The binder, an antibody Fv, covered a surface of loops and strands, with the edge of a helix, on an NFACT RNA-binding domain-containing protein from a viral metagenome. All complexes described here were modelled, and every binding outcome was a prediction drawn from them.

Target: MSYKTEIKCIRGQNIIFYIGKCAAGNFDIIDLAEENDIWFHISNESSAHVIASIPENTDKKELKYIIKQGAILCKQHSRYKTSKQSTTIVFTKVKHVTKTTIPGTVIISEEKVVHI

Starting binder: VH: QVQLQQPGAELVKPGTSMKLSCKASGYTFTAFLMHWVKQRPGQGLEWIGMIDPTLLTTKYNENFKSKATLTVDKSSSTAYMQFSSLTSEDSAVYYCVRELVPGKKKDKLNEYWGQGTTLTVSS VL: DIVLTQSPASLAVSLGQRATISCRASESLSLKDKNYLHWYQQKPGQPPKLLIFRASKLASGIPVRFSGSGSRTDFTLTINPVEADDVATYYCHQTLQAPLTFGSGTKLEIK

A model of the two together, with the target as the first chain:
């Protein structure tokens, strides 16, 4: 499988997360995502891409919990999995993620960070 | 108009460190990957590495990993390649390259190269 | 590393004729039906200029007399008709995997 699917129950709602397992998988999860889904990556180094499928009409409070869980998954699928030190996770909407001519490599904008 | 401005020539002594610059203008600096390419006189092209100016992630040709460090300064829209401990084998023309991004806008379908810096390492 | 082998190393063609340059990759450059092979032109004292990307797509501002074809490991750049402005060295380049690599080049001359 070029990507993995994980489902997390967040405040009583099941949220789907996609995790790229390789360069092709990192592109595949972008292709299956909606424009307002959230993309996650480790800051300053190569990592698996994670995408949270965001339900319609998700409010800001609910979104904050989903972002925290997506960042945790991104860390869990990285070399920092067992690190107790804070890890900086970059995130943005999928509509701000553009594929490059190099498989698995993207350019992003409107990025934000969270520390976990 | 997109421009990648590099110094034309640099002359340095062996064993020194130095930083080559590539000043970008005419486009959103963080919207494109920046690559660096080496060319010795009369010879082919050798990819050094690339940097994502937003994520600050880098990828290197293993042959250059101990030789070169790629960085950016977003506030000045400038990409840098810093050399460690130069030797005569580092004498070459060095290009910065803005990769095209297959996308919606016409200017994203173009790739731009700096004019190159001729680095001479002379003892 | 993916090795790109270009042939011929040099080529002399009459004005108005067809020039054909080959690039063979040591591994398939195809992923999800896309070929990560690109063609560049370099004139003396100038940086390389992108002609063709993803095997067959014409870069912006490049004349249609340049075309690319091929897939997987075997690729061809065609210049038809050859004009005097085409005197240059031509390189193929792959972006499928790091290290990104170039072919050794083909010099085109007018005879």
């Amino acid at each position: 499988m070029s990507y993995k699917t994980e489902i997390k129950c967040i405040r009583g709602q099941n949220i789907i997360f996609y995790i790229g397992k390789c360069a092709a998988g990192n592109f595949d999860i972008i292709d299956l995502a909606e424009e307002n889904d959230i993309w996650f990556h480790i800051s300053n180094e190569s990592s698996a891409h994670v995408i949270a499928s965001i339900p319609e009409n998700t409010d800001k409070k609910e979104l904050k919990y989903i972002i925290k869980q997506g960042a945790i998954l991104c860390k869990q699928h990285s070399r920092y999995k067992t690190s107790k030190q804070s890890t900086t996770i970059v995130f943005t909407k999928v509509k701000h993620v553009t594929k490059t001519t190099i498989p698995g490599t993207v350019i992003i904008s409107e990025e934000k960070v969270v520390h976990i | 108009q997109v421009q990648l401005q590099q110094p034309g020539a640099e002359l340095v002594k062996p064993g020194t460190s130095m930083k080559l610059s590539c000043k970008a203008s005419g486009y959103t600096f963080t919207a494109f990957l920046m690559h660096w390419v080496k060319q010795r006189p009369g010879q082919g092209l050798e990819w050094i590495g690339m940097i994502d100016p937003t994520l600050l992630t880098t990828k290197y040709n293993e042959n250059f990993k101990s030789k070169a460090t790629l960085t950016v300064d977003k506030s000045s829209s400038t990409a840098y390649m810093q050399f460690s401990s130069l030797t005569s084998e580092d004498s070459a023309v060095y290009y910065c390259v803005r990769e095209l991004v297959p996308g919606k806008k016409k200017d994203k379908l173009n790739e731009y190269w700096g004019q190159g810096t001729t680095l001479t390492v002379s003892s | 590393d993916i090795v790109l082998t270009q042939s011929p190393a040099s080529l002399a063609v009459s004005l108005g004729q067809r020039a054909t340059i080959s690039c063979r990759a040591s591994e398939s450059l195809s992923l999800k039906d896309k070929n990560y092979l690109h063609w560049y032109q370099q004139k003396p004292g100038q940086p390389p200029k992108l002609l063709i990307f993803r095997a067959s797509k014409l870069a912006s501002g490049i004349p249609v007399r340049f075309s690319g074809s091929g897939s997987r490991t075997d690729f061809t750049l065609t210049i038809n008709p050859v004009e005097a402005d085409d005197v240059a060295t031509y390189y193929c380049h792959q972006t499928l995997q790091a290290p990104l690599t170039f072919g050794s080049g083909t010099k085109l001359e007018i005879k």

Numbering ran sequentially along each chain. Binder residues are marked heavy or light, and all others belong to the target. Each round was compared with the baseline, the best design up to that point.

The first round made heavy D52N, and computed binding went up. In CDR-H2, heavy Asp52 had only grazed Val106 and Ile107, whereas asparagine hydrogen-bonded to the Val106 backbone. An amide can donate a hydrogen bond where a carboxylate cannot, which probably explained the gain. The replacement was kept.

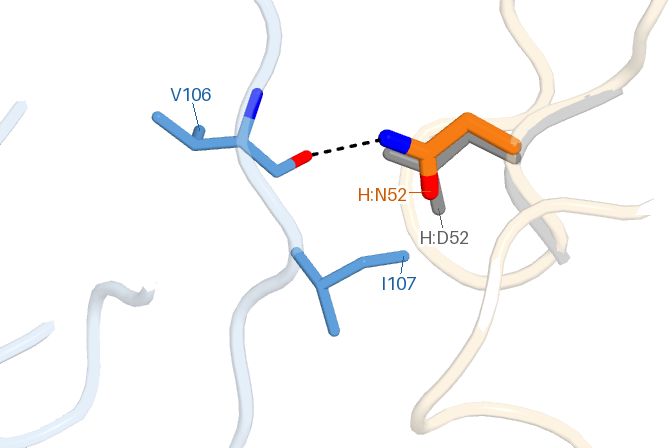
Heavy D52N beside Val106 and Ile107, with the old side chain gray, the new one orange and target residues blue. Dashes in these pictures mark polar contacts in a single prediction; the text goes by what most predictions agree on, which may be fewer bonds.

Heavy T54S and heavy E99D together raised computed binding, and both stayed. Heavy Ser54 gave up threonine's contact with Glu111 but remained against Ile108 and hydrogen-bonded to its backbone. In CDR-H3, the shorter heavy Asp99 still hydrogen-bonded to Thr101, while losing the bond to that residue's backbone and the contact with Ile102. Neither replacement could be credited alone.

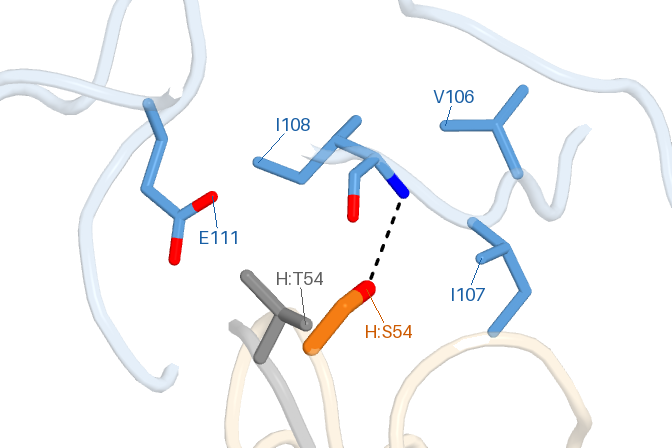
Heavy T54S with Val106, Ile107, Ile108 and Glu111.

With heavy A31G and heavy N110K, computed binding rose again, and the pair joined the baseline. Heavy 31, in CDR-H1, brushed Ile107 before and after, and heavy 110 had no lasting target contact either way. The contacts did not explain the gain.

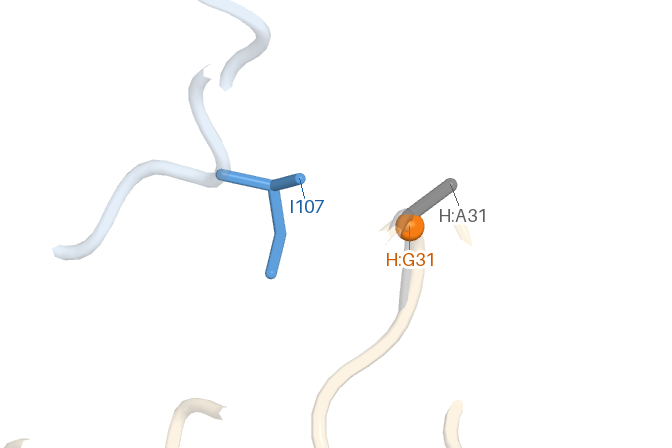
Heavy A31G near Ile107.

The next round combined heavy T57I, L100A and P102L, and computed binding went up. Heavy Ile57 lay against Asn44 and Glu45 as threonine had, while heavy Ala100 largely withdrew from Thr101. Heavy Leu102 retained proline's contacts with Thr100 and Thr101 and reached Lys99, forming a backbone-to-backbone hydrogen bond. Proline lacks a backbone NH, so removing it may have enabled this pairing. All three were carried forward.

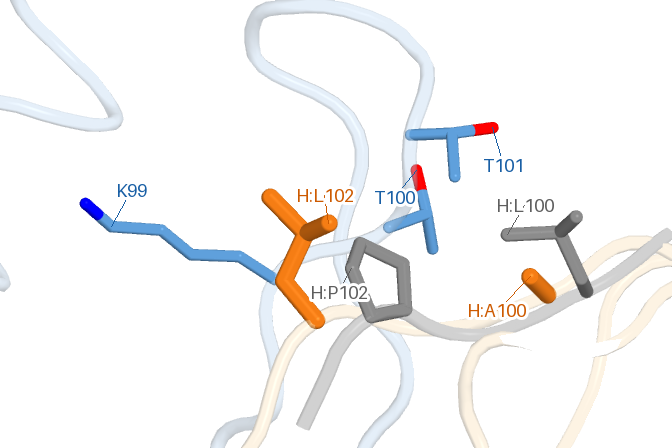
Heavy P102L and L100A with Lys99, Thr100 and Thr101.

Computed binding fell sharply with heavy L55N and light K32R, and both were dropped. Heavy Leu55 had nestled against Trp39 and Ile108, but asparagine only skimmed Asn44 and Val106. In CDR-L1, light Arg32 preserved the salt bridge to Asp28 and added a hydrogen bond to Ser2. The lost hydrophobic contact therefore seemed the likelier cause.

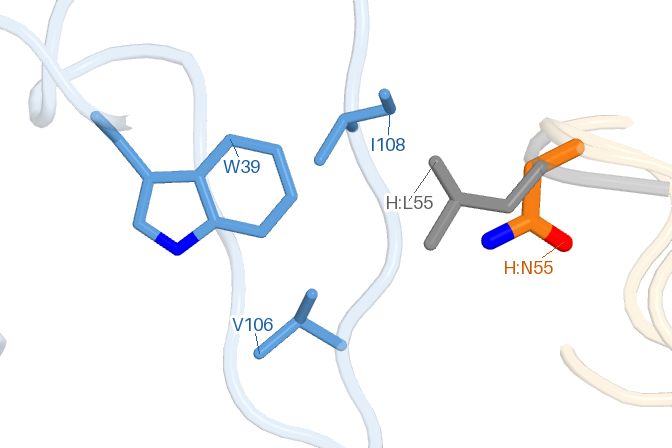
Heavy L55N with Trp39, Val106 and Ile108.

Heavy G31W with light T95S also sent computed binding far down, leaving the baseline unchanged. Despite its size, heavy Trp31 only grazed Ile107. Light Ser95, in CDR-L3, stayed as loosely associated with Thr101, Ile102 and Pro103 as threonine had been. Nothing in these contacts accounted for the drop.

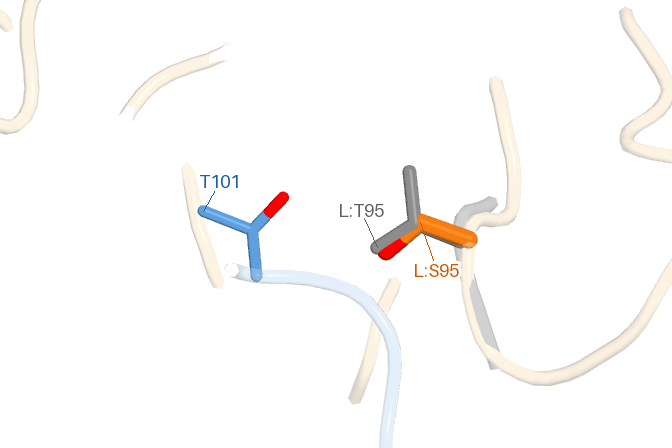
Light T95S near Thr101.

Heavy G31Y, made alone, lowered computed binding and was discarded. Tyrosine brushed Ile107 and Ser109 without settling on either. Together with the previous round, this suggested that a large ring gained little here and that the loop might prefer glycine's small size or flexibility.

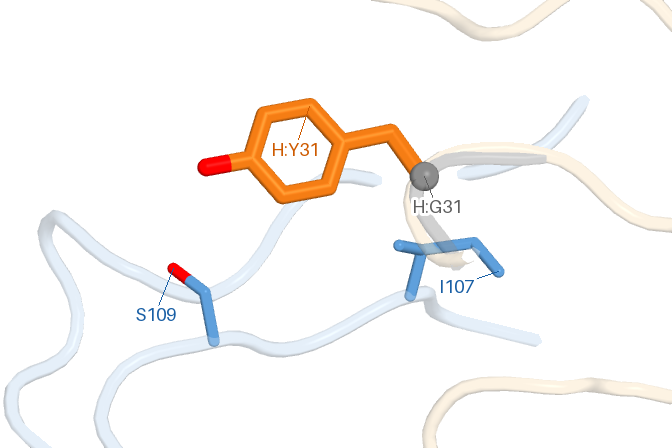
Heavy G31Y with Ile107 and Ser109.

After heavy K108D and light D33G, computed binding went up, and both were retained. Neither position held a stable target contact before or after, and heavy Leu102 lost touch with Thr101. Altered charge or loop shape might have helped, but the contacts offered no explanation.

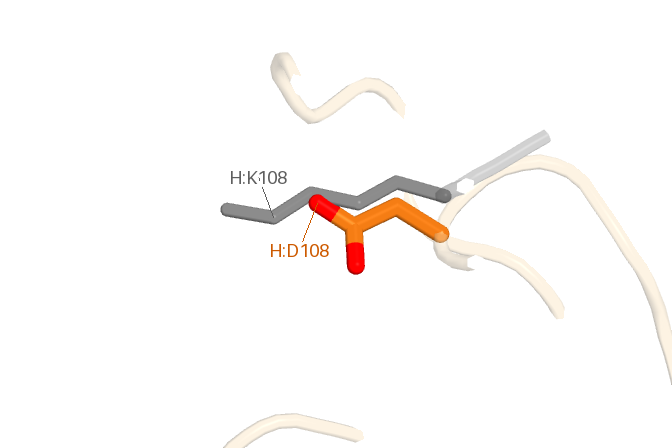
Heavy K108D, with no target residue close enough to be drawn.

Heavy N52G, S54T and I57L brought computed binding down steeply and were rejected. Heavy Gly52 forfeited the hydrogen bond to the Val106 backbone. Heavy Thr54 still bonded to the Ile108 backbone but left Ile107, and heavy Leu57 held Glu45 but not Asn44. New contacts elsewhere, including a hydrogen bond from heavy Lys59 to Thr105, did not compensate. Losing the asparagine plausibly mattered, given the first round, although it was not isolated here.

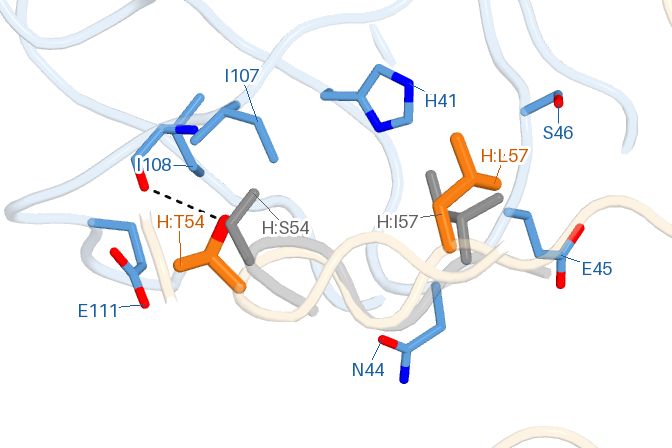
Heavy S54T and I57L with Asn44, Glu45, Ile107, Ile108 and neighboring target residues.

A large fall in computed binding followed heavy L55P and light L31M, so neither was kept. Heavy Pro55 still touched Ile108 but lost Trp39 and a backbone hydrogen bond that leucine had made with Asn44. Light Met31 rested on Ala24 and Pro103 just as leucine had. As with asparagine at heavy 55, the likely problem was failure to cover Trp39, perhaps compounded by proline's constrained backbone.

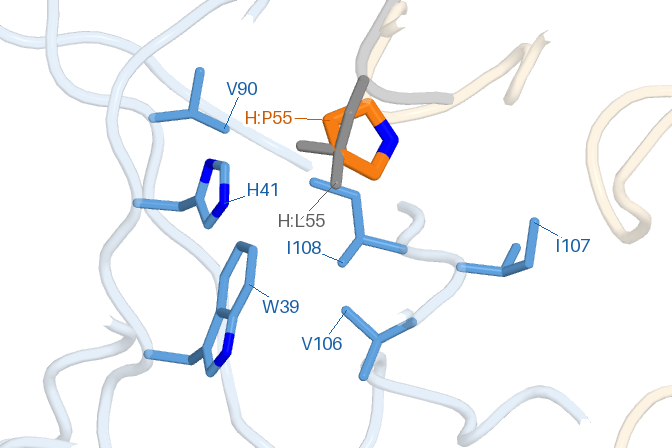
Heavy L55P with Trp39, Ile108 and nearby target residues.

Heavy I57Y left computed binding about level. The ring kept Asn44 and Glu45 and extended to His41 and Ser46, while heavy Met50 lost contact with Ile102. The site evidently had room for an aromatic side chain, but the broader contact brought no net benefit, and isoleucine stayed.

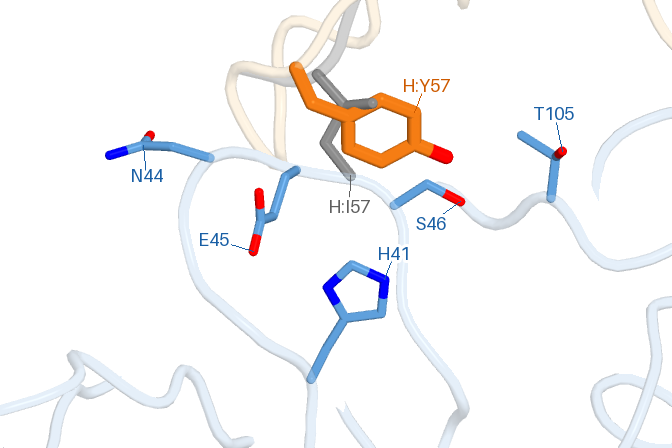
Heavy I57Y with His41, Asn44, Glu45, Ser46 and Thr105.

When heavy N52R and L102F were made together, computed binding went down heavily, and the pair was set aside. The complex could not be modelled reliably, so the new contacts were unknown. Both replacements put larger side chains at positions that had hydrogen-bonded to the target backbone, at Val106 and Lys99 respectively, and either might have disturbed the fit.

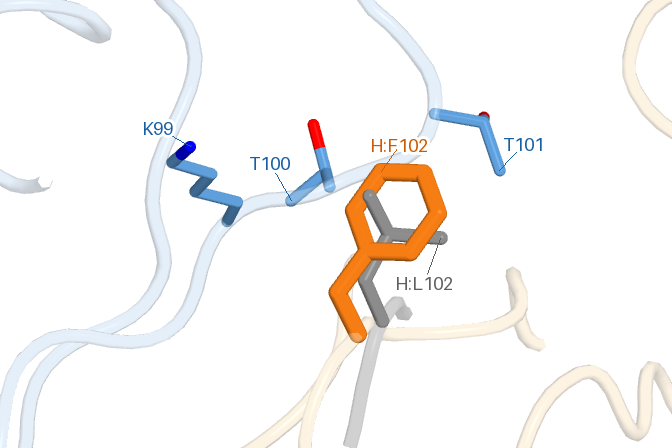
Heavy L102F with Lys99, Thr100 and Thr101.

Heavy S54R, heavy I57N and light F53Y cut computed binding substantially, and none was adopted. Heavy Arg54 reached Ser109 and formed a salt bridge with Glu111, but gave up Ile107, Ile108 and the backbone hydrogen bond. Heavy Leu55 also came off Trp39. Heavy Asn57 remained against Asn44 and Glu45, and light 53, in the framework, had no persistent contact either way. The salt bridge appeared a poor trade for a close fit along the strand.

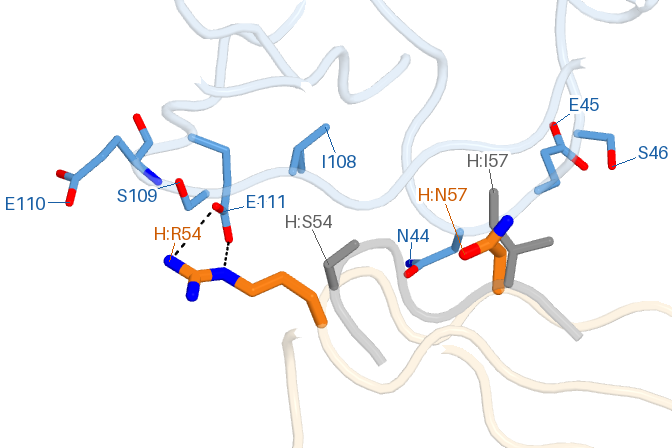
Heavy S54R and I57N with Asn44, Glu45, Ile108, Ser109, Glu111 and their neighbors.

Computed binding dropped a long way with heavy N52M and light L100V, which were both discarded. Heavy Met52 leaned on Ile107 but no longer hydrogen-bonded to Val106. Nearby, heavy Ser54 lost its packing against Ile107 and Ile108, and heavy Leu55 lost Trp39. Light 100 only brushed Ile102 in either form. Asparagine at heavy 52 thus seemed to help seat the whole CDR-H2 loop.

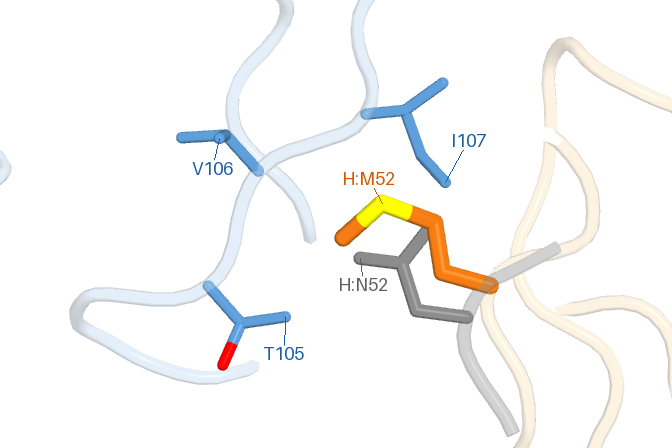
Heavy N52M with Thr105, Val106 and Ile107.

On its own, heavy S54F drove computed binding sharply down and was not kept. Phenylalanine touched Ile108 and Glu111 but lost Ile107 and the hydrogen bond to the Ile108 backbone, and heavy Leu55 again left Trp39. The echo of the arginine round suggested that bulk at heavy 54 displaced its neighbor.

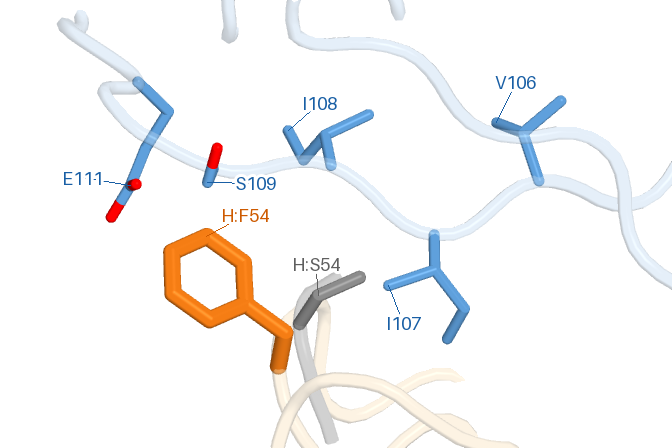
Heavy S54F with Val106, Ile107, Ile108, Ser109 and Glu111.

Heavy M50Y, heavy T58I and light A59L lifted computed binding and entered the baseline. Heavy Tyr50 lay against Ile102 as methionine had, and the other two positions stayed clear of the target. Elsewhere, heavy Val101 gained Thr100 and light Lys32 gained Ala24. The flat ring may have suited the hydrophobic Ile102, but its share of the gain was unknown.

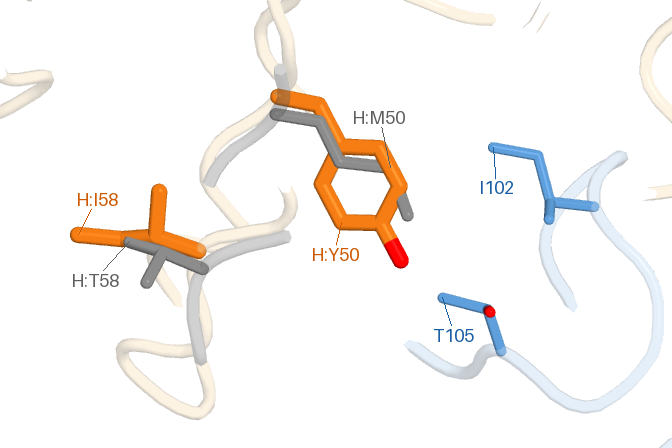
Heavy M50Y and T58I with Ile102 and Thr105.

With heavy L56E and light L96S, computed binding was essentially unchanged, and the baseline stood. Before and after, heavy 56 only skimmed Asn44 and light 96 only skimmed Pro103, which probably explained their tolerance of polar side chains. Shifts elsewhere, including a new hydrogen bond from heavy Tyr50 to Thr105, gave no net advantage.

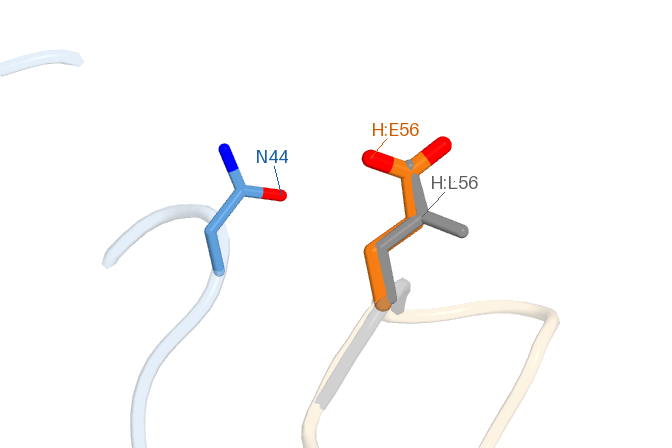
Heavy L56E near Asn44.

The best design was the one completed by heavy M50Y, heavy T58I and light A59L. It also carried heavy A31G, D52N, T54S, T57I, E99D, L100A, P102L, K108D and N110K, and light D33G. Its computed binding was far above that of the start, and its interface was modelled with confidence.

Final binder: VH: QVQLQQPGAELVKPGTSMKLSCKASGYTFTGFLMHWVKQRPGQGLEWIGYINPSLLIIKYNENFKSKATLTVDKSSSTAYMQFSSLTSEDSAVYYCVRDAVLGKKKDDLKEYWGQGTTLTVSS VL: DIVLTQSPASLAVSLGQRATISCRASESLSLKGKNYLHWYQQKPGQPPKLLIFRASKLLSGIPVRFSGSGSRTDFTLTINPVEADDVATYYCHQTLQAPLTFGSGTKLEIK

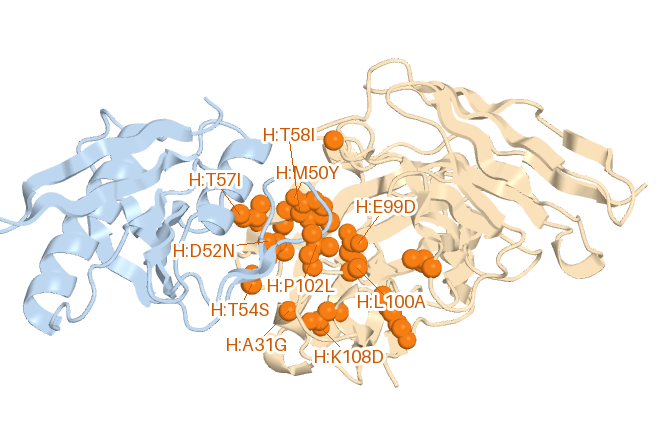
The whole final complex, with the target pale blue, the binder pale orange and side chains that differ from the start as orange spheres.

The predictions favored a CDR-H2 fitted closely to the target strand from Val106 to Ile108. That meant an amide at heavy 52 to bond with the Val106 backbone, a small hydroxyl side chain at heavy 54 for the Ile108 backbone, and leucine at heavy 55 to cover Trp39 and Ile108. Heavy 57 accepted isoleucine or tyrosine over Asn44 and Glu45.

Along Thr98 to Pro103, the favored design paired the backbone of heavy Leu102 with Lys99 and hydrogen-bonded heavy Asp99 to Thr101. Hydrophobic and aromatic side chains surrounded this stretch: heavy Leu33, Tyr50 and Val101, and light Leu31, Tyr36 and Phe53. Light Lys32 supplied a positive charge for Asp28. Most of these were never tested singly.

The predictions weighed against large rings at heavy 31 and bulk at heavy 54 and, on the evidence of combined replacements, against removing heavy Asn52 or putting asparagine or proline at heavy 55.